Student: The target is the periplasmic chaperone Skp, with this sequence: MNRTLTLVSALGAGLLTVAGMAQTTTPTTQPAAPAAVAPHAEPAKIALIEYEQVAAATNEGQRAIQEIQSKYAPKKTQIDSESAEVDSLKKQLQSAPATLSDEDRASKLRTIDTKEKQLQRDAQDATQAYNADLQDALGKVAQKLGPTVVKYVQENGYTLLLDLSGQQAQGGVSVMWATPGTDISQAIIEAYNASSGVAAPAPSAPTPAAHHSTTTHPATTKK

The starting binder is: DDEEEEEEERRRKRREFIKSIIILFNLMKALARAINKVKRLVESTPDPETKKEFKKILLKLIFLFFDVIDELQKKMKEAEEEERR

Tutor: All structures and outcomes here are computed, so each mutation's effect is inferred from a predicted interface rather than measured.

Student: The first step is I62F. In the binder's second helix, I62 rests against the target's A123 and Q124. What does an aromatic ring do there?

Tutor: It is predicted to impair binding. F62 keeps those partners and reaches Skp's T127, but the binder's F66 moves from T127 toward I79, L58 leaves Q124, and D70 loses its hydrogen bond to Q69. The ring probably crowds its neighbors. The starting design remains the parent sequence.

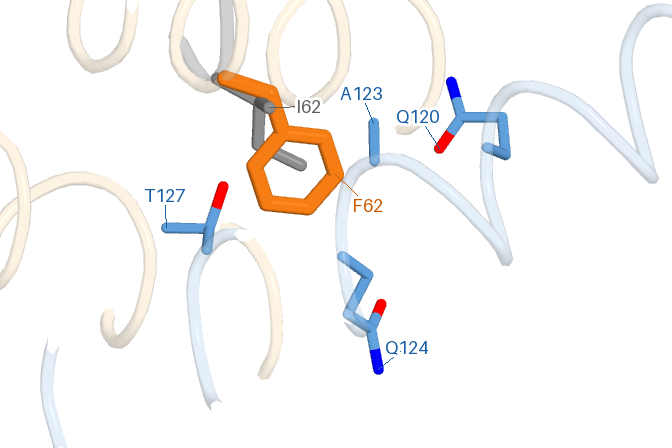
I62F beside Skp's A123, Q124 and T127, with the old side chain gray, the new one orange and target residues blue. These views use one predicted model apiece and draw its polar contacts as dashes; the text follows the consensus of the predictions, so the two can differ.

Student: Next door, the binder's F63 lies against Skp's I79 and S83. How does F63L fare?

Tutor: It ranks lower. Leucine only grazes I79, D80 and S83, apparently too short to cover what the ring covered. The binder's D67 and D70 gain contacts with Skp's K76, including a salt bridge from D67, but these do not make up the loss.

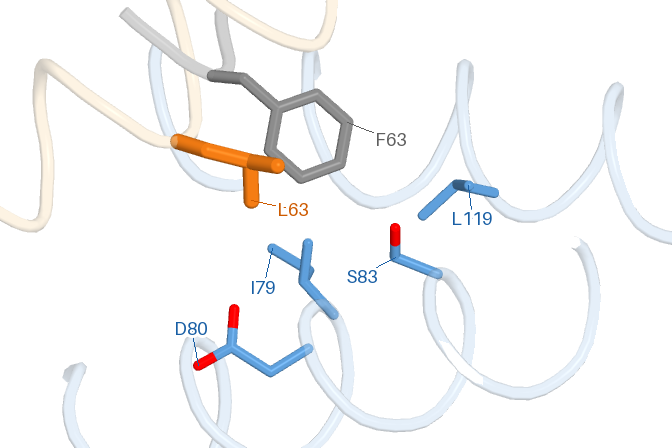
F63L with target residues I79, D80, S83 and L119.

Student: One helical turn along, F66 sits among the target's K76, A126 and T127. What about F66Y?

Tutor: That is a much poorer predicted binder. Tyrosine keeps K76 but loses A126 and T127, and the binder's R33 comes away from Q168. The site seems to want a purely nonpolar ring, since a hydroxyl needs both room and a hydrogen-bonding partner.

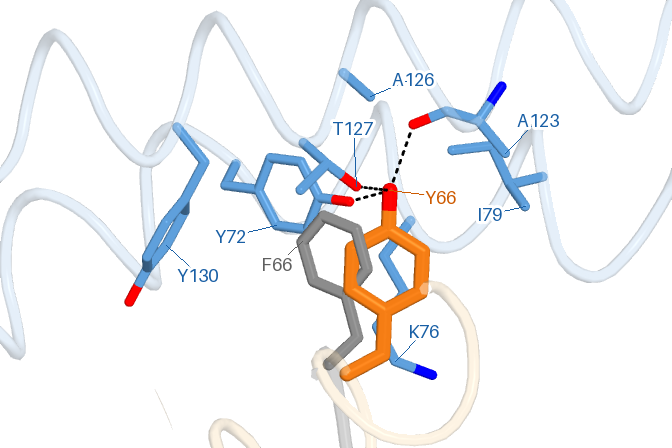
F66Y among target residues including K76, A126, T127 and Y130.

Student: In the binder's first helix, F17 touches Skp's Q62. What happens with F17W?

Tutor: It ranks far lower, and the prediction no longer places the binder reliably. Tryptophan may be too bulky for this spot, but without a trustworthy structure that is a guess.

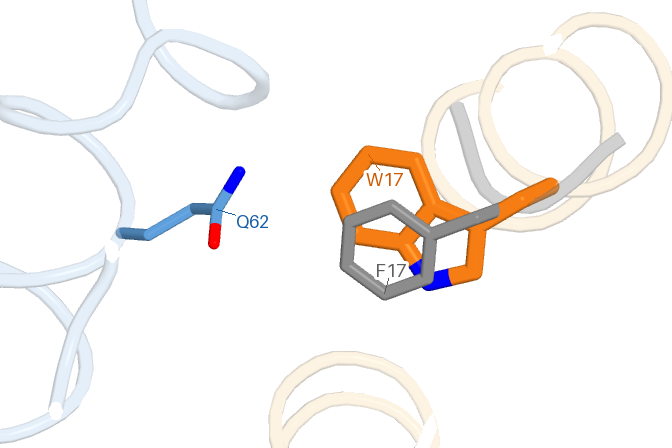
F17W near the target's Q62.

Student: F25, in the same helix, nestles among Skp's E52, Q53, A56 and L138. And F25I?

Tutor: It is predicted to impair binding severely, and the binder's placement is again uncertain. Isoleucine is hydrophobic too, but it is shorter and branches close to the backbone. It probably cannot span this site as a flat ring does.

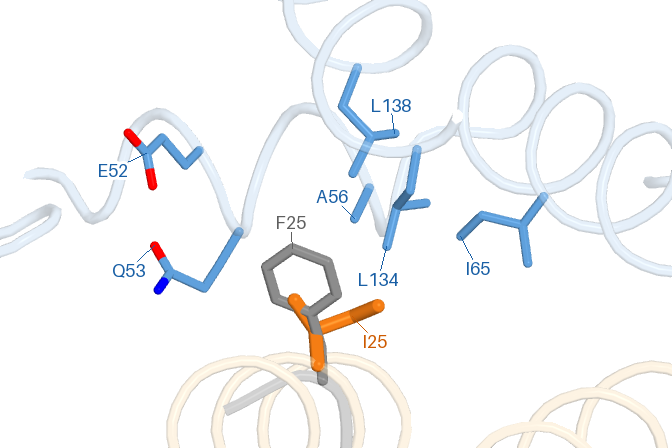
F25I with the target's E52, Q53, A56 and L138.

Student: Back in the second helix, L58 leans on Skp's Q124. Does L58M change anything?

Tutor: It ranks about level with the parent sequence. Methionine meets Q124 as well, which suggests that either nonpolar chain will serve. The binder's K55 trades its backbone hydrogen bond to Q120 for simple packing. L58 stays.

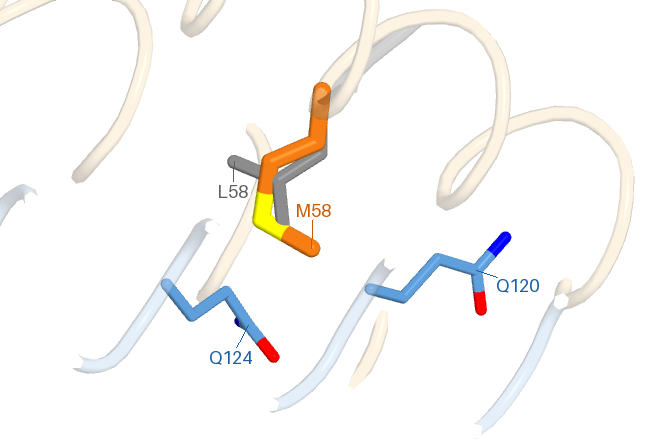
L58M next to target residues Q120 and Q124.

Student: What about K55L, at the binder residue making that backbone hydrogen bond to Skp's Q120?

Tutor: The result is a poorer predicted binder. Leucine lies against Q120 without the bond. That bond also vanishes with L58M at no evident cost, so the contacts do not explain the drop. Lysine may simply suit these polar surroundings better.

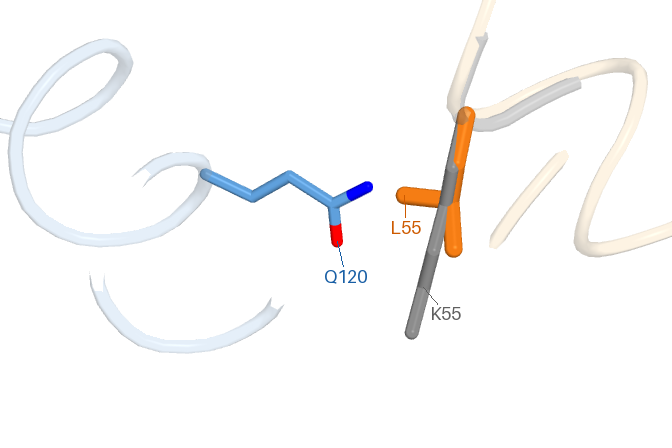
K55L by the target's Q120, with the old binder superimposed on the new pose.

Student: In the first helix, I22 contacts the target's Q53. What comes of I22M?

Tutor: This mutation is predicted to improve binding. Methionine keeps Q53 and extends to Skp's E50 and S185, and the binder shifts its position. A longer, flexible side chain probably bridges surface that isoleucine cannot reach, though the shift may contribute too. The I22M design becomes the parent sequence.

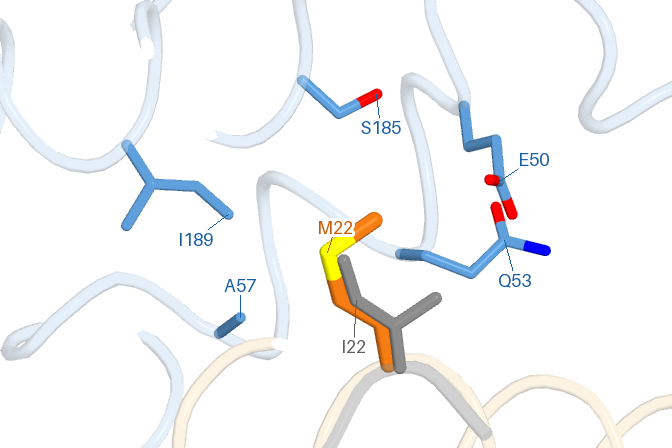
I22M with target residues including E50, Q53 and S185.

Student: Near the end of the binder's second helix, E80 hydrogen bonds to Skp's Q66. How does E80D compare with the new parent sequence?

Tutor: Predicted binding is essentially unchanged. The shorter aspartate gives up Q66 and touches the target's P203 instead. Either the hydrogen bond matters little or the new contact offsets it. E80 is retained.

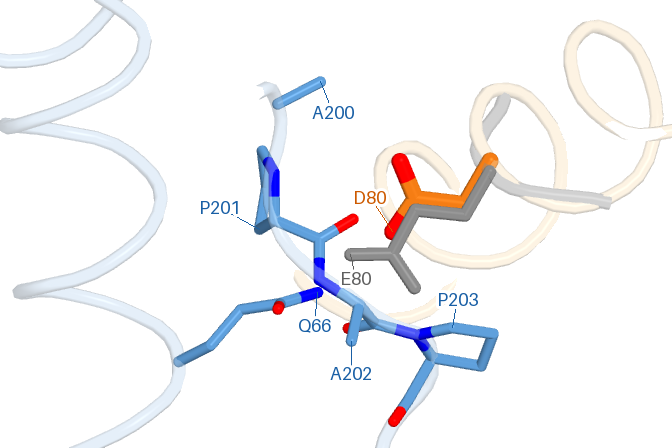
E80D with the target's Q66 and A200 through P203, the old binder overlaid on the new pose.

Student: The binder's D70 has a hydrogen bond to Skp's Q69 and a salt bridge with K76. What does D70T do?

Tutor: It ranks about the same. Uncharged threonine loses both interactions and merely brushes Q69, while the binder's I18 picks up Skp's A57. Polar pairs often contribute little when water can replace them, which may apply here. The mutation is not kept.

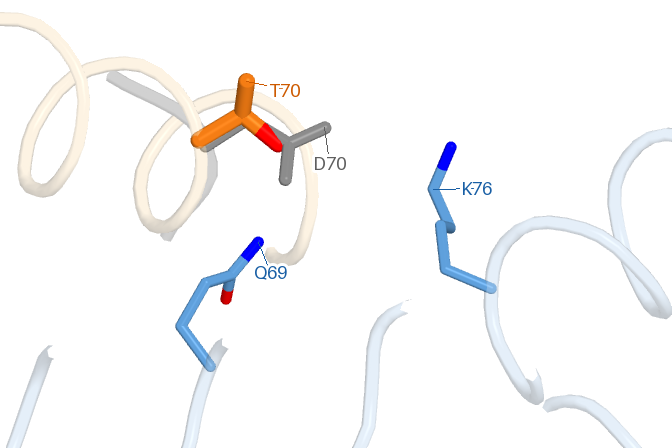
D70T beside target residues Q69 and K76.

Student: K77, further along that helix, makes only glancing contact with Skp's Q66. And K77R?

Tutor: It is neither a better nor a poorer predicted binder. Arginine preserves the charge and finds no consistent partner on the target, so this position seems peripheral. K77 stays.

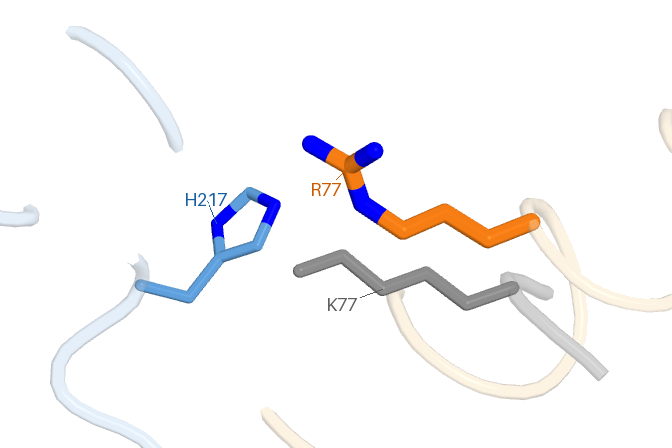
K77R with the target's H217.

Student: Returning to the binder's F66, against Skp's K76, A126 and T127, what about F66H?

Tutor: It ranks far below the parent sequence, with no dependable placement of the binder. Histidine is smaller than phenylalanine and tyrosine is larger, yet both add polar atoms and both fare badly. That points to a need for a nonpolar ring of closely matched shape.

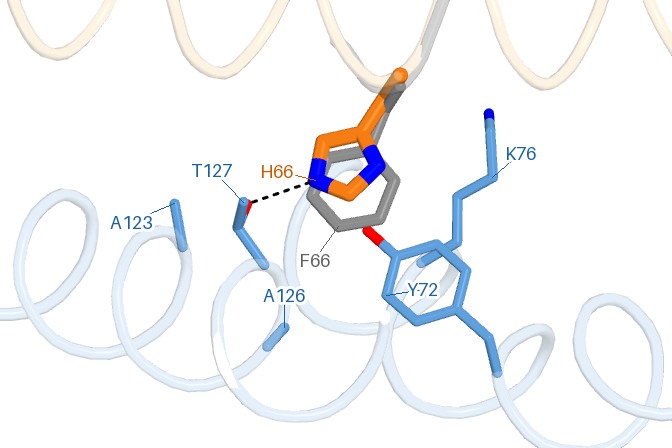
F66H among the target's Y72, K76, A123, A126 and T127.

Student: In the binder's first helix, I35 rests on Skp's T127. How does I35N turn out?

Tutor: It has little effect on predicted binding. Asparagine hardly reaches T127, the binder's F66 also loses that contact, and D70's salt bridge with K76 goes. Since a polar replacement is tolerated, I35 probably contributes little to the interface. The parent sequence is unchanged.

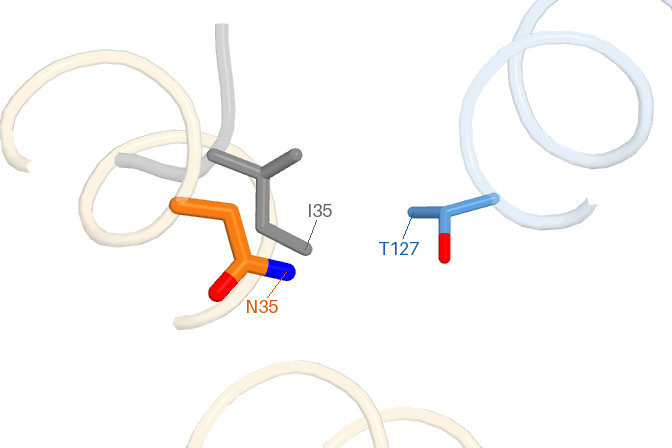
I35N near target residue T127.

Student: M28, in that same helix, touches the target's L134. What happens with M28F?

Tutor: The ranking hardly moves. The ring keeps L134 and adds Skp's Y130, while the binder's D70 again loses its salt bridge. There seems to be room for a larger hydrophobic group but no net reward, so M28 remains.

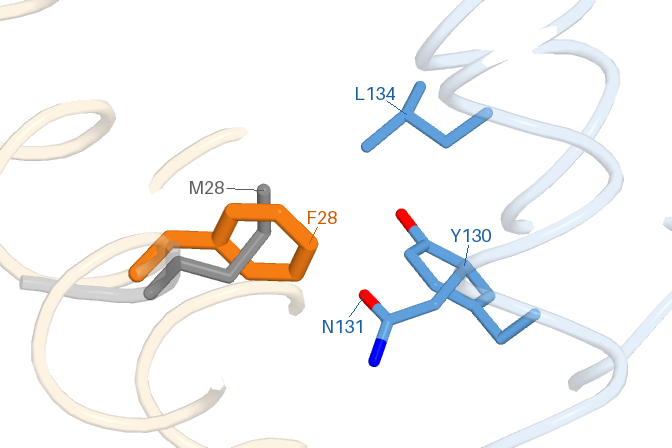
M28F with the target's Y130, N131 and L134.

Student: The binder's I18 lies against Skp's Q186 and I189. What about trimming it with I18V?

Tutor: It is a comparable predicted binder. Valine keeps both partners, so the extra carbon appears dispensable. Elsewhere, the binder's I69 leaves Skp's Q69, and E80 loses its hydrogen bond to Q66, with no clear penalty. I18 is kept.

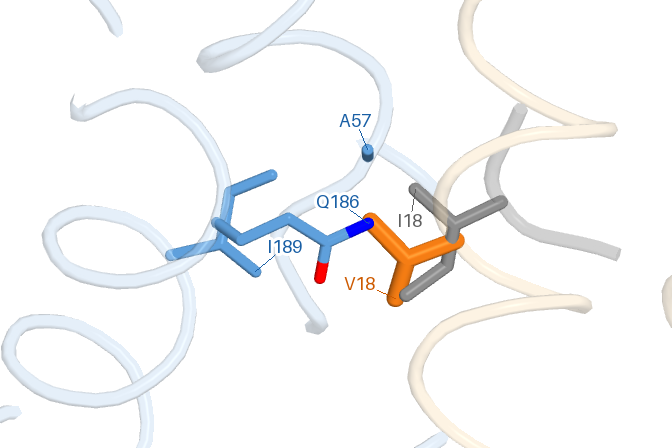
I18V alongside target residues A57, Q186 and I189.

Student: In the parent sequence, the binder's I69 in the second helix presses on Skp's Q69 and Y130. What does I69A do?

Tutor: It ranks higher and is carried forward. Alanine scarcely touches either residue, but the first helix adjusts: I18 gains the target's A57, F25 gains L134, and M28 moves from L134 to Y130. D70's salt bridge with K76 is lost. Removing bulk may let the helices settle more snugly against Skp, helped by alanine's preference for helical structure.

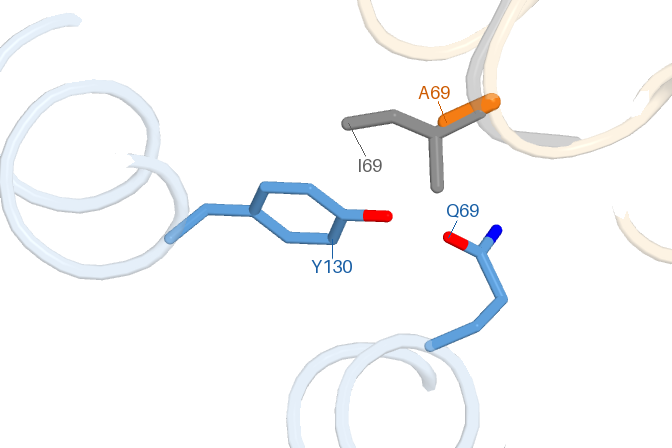
I69A beside the target's Q69 and Y130.

Student: Which design is best overall?

Tutor: The one carrying I22M+I69A. It is a better predicted binder than the starting design, and its interface is modelled with confidence. Its sequence is: DDEEEEEEERRRKRREFIKSIMILFNLMKALARAINKVKRLVESTPDPETKKEFKKILLKLIFLFFDVADELQKKMKEAEEEERR

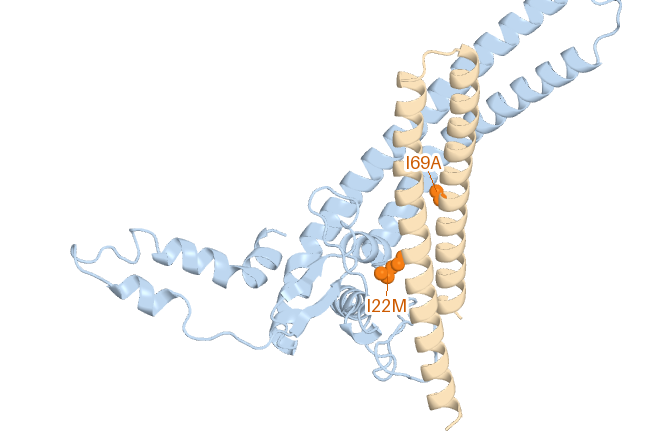
The final complex, with Skp pale blue, the binder pale orange and the side chains that differ from the start as orange spheres.

Student: So what does this target want from a binder?

Tutor: The predictions favor two helices laying well-fitted hydrophobic side chains against a mostly helical surface of Skp. In the binder's first helix, they favor phenylalanine at 17, against Skp's Q62, and at 25, among E52, Q53, A56, L134 and L138. A long, flexible methionine suits 22, where it reaches E50, Q53 and S185.

In the second helix, they favor phenylalanine at 63, over Skp's I79 and S83, and at 66, among K76, A126, T127 and Y130. Isoleucine is preferred to a ring at 62, alanine to isoleucine at 69, and lysine to leucine at 55. The binder's F65, L72 and M76 also line the modelled interface, but are untested.

Binder positions 18, 28 and 58 each accept another hydrophobic residue, and 35, 70, 77 and 80 tolerate the changes tried. The salt bridge from D70 to Skp's K76 looks expendable. The predictions argue against polar rings at binder position 66, extra bulk at 17 or 62, and smaller aliphatic replacements for the rings at 25 and 63.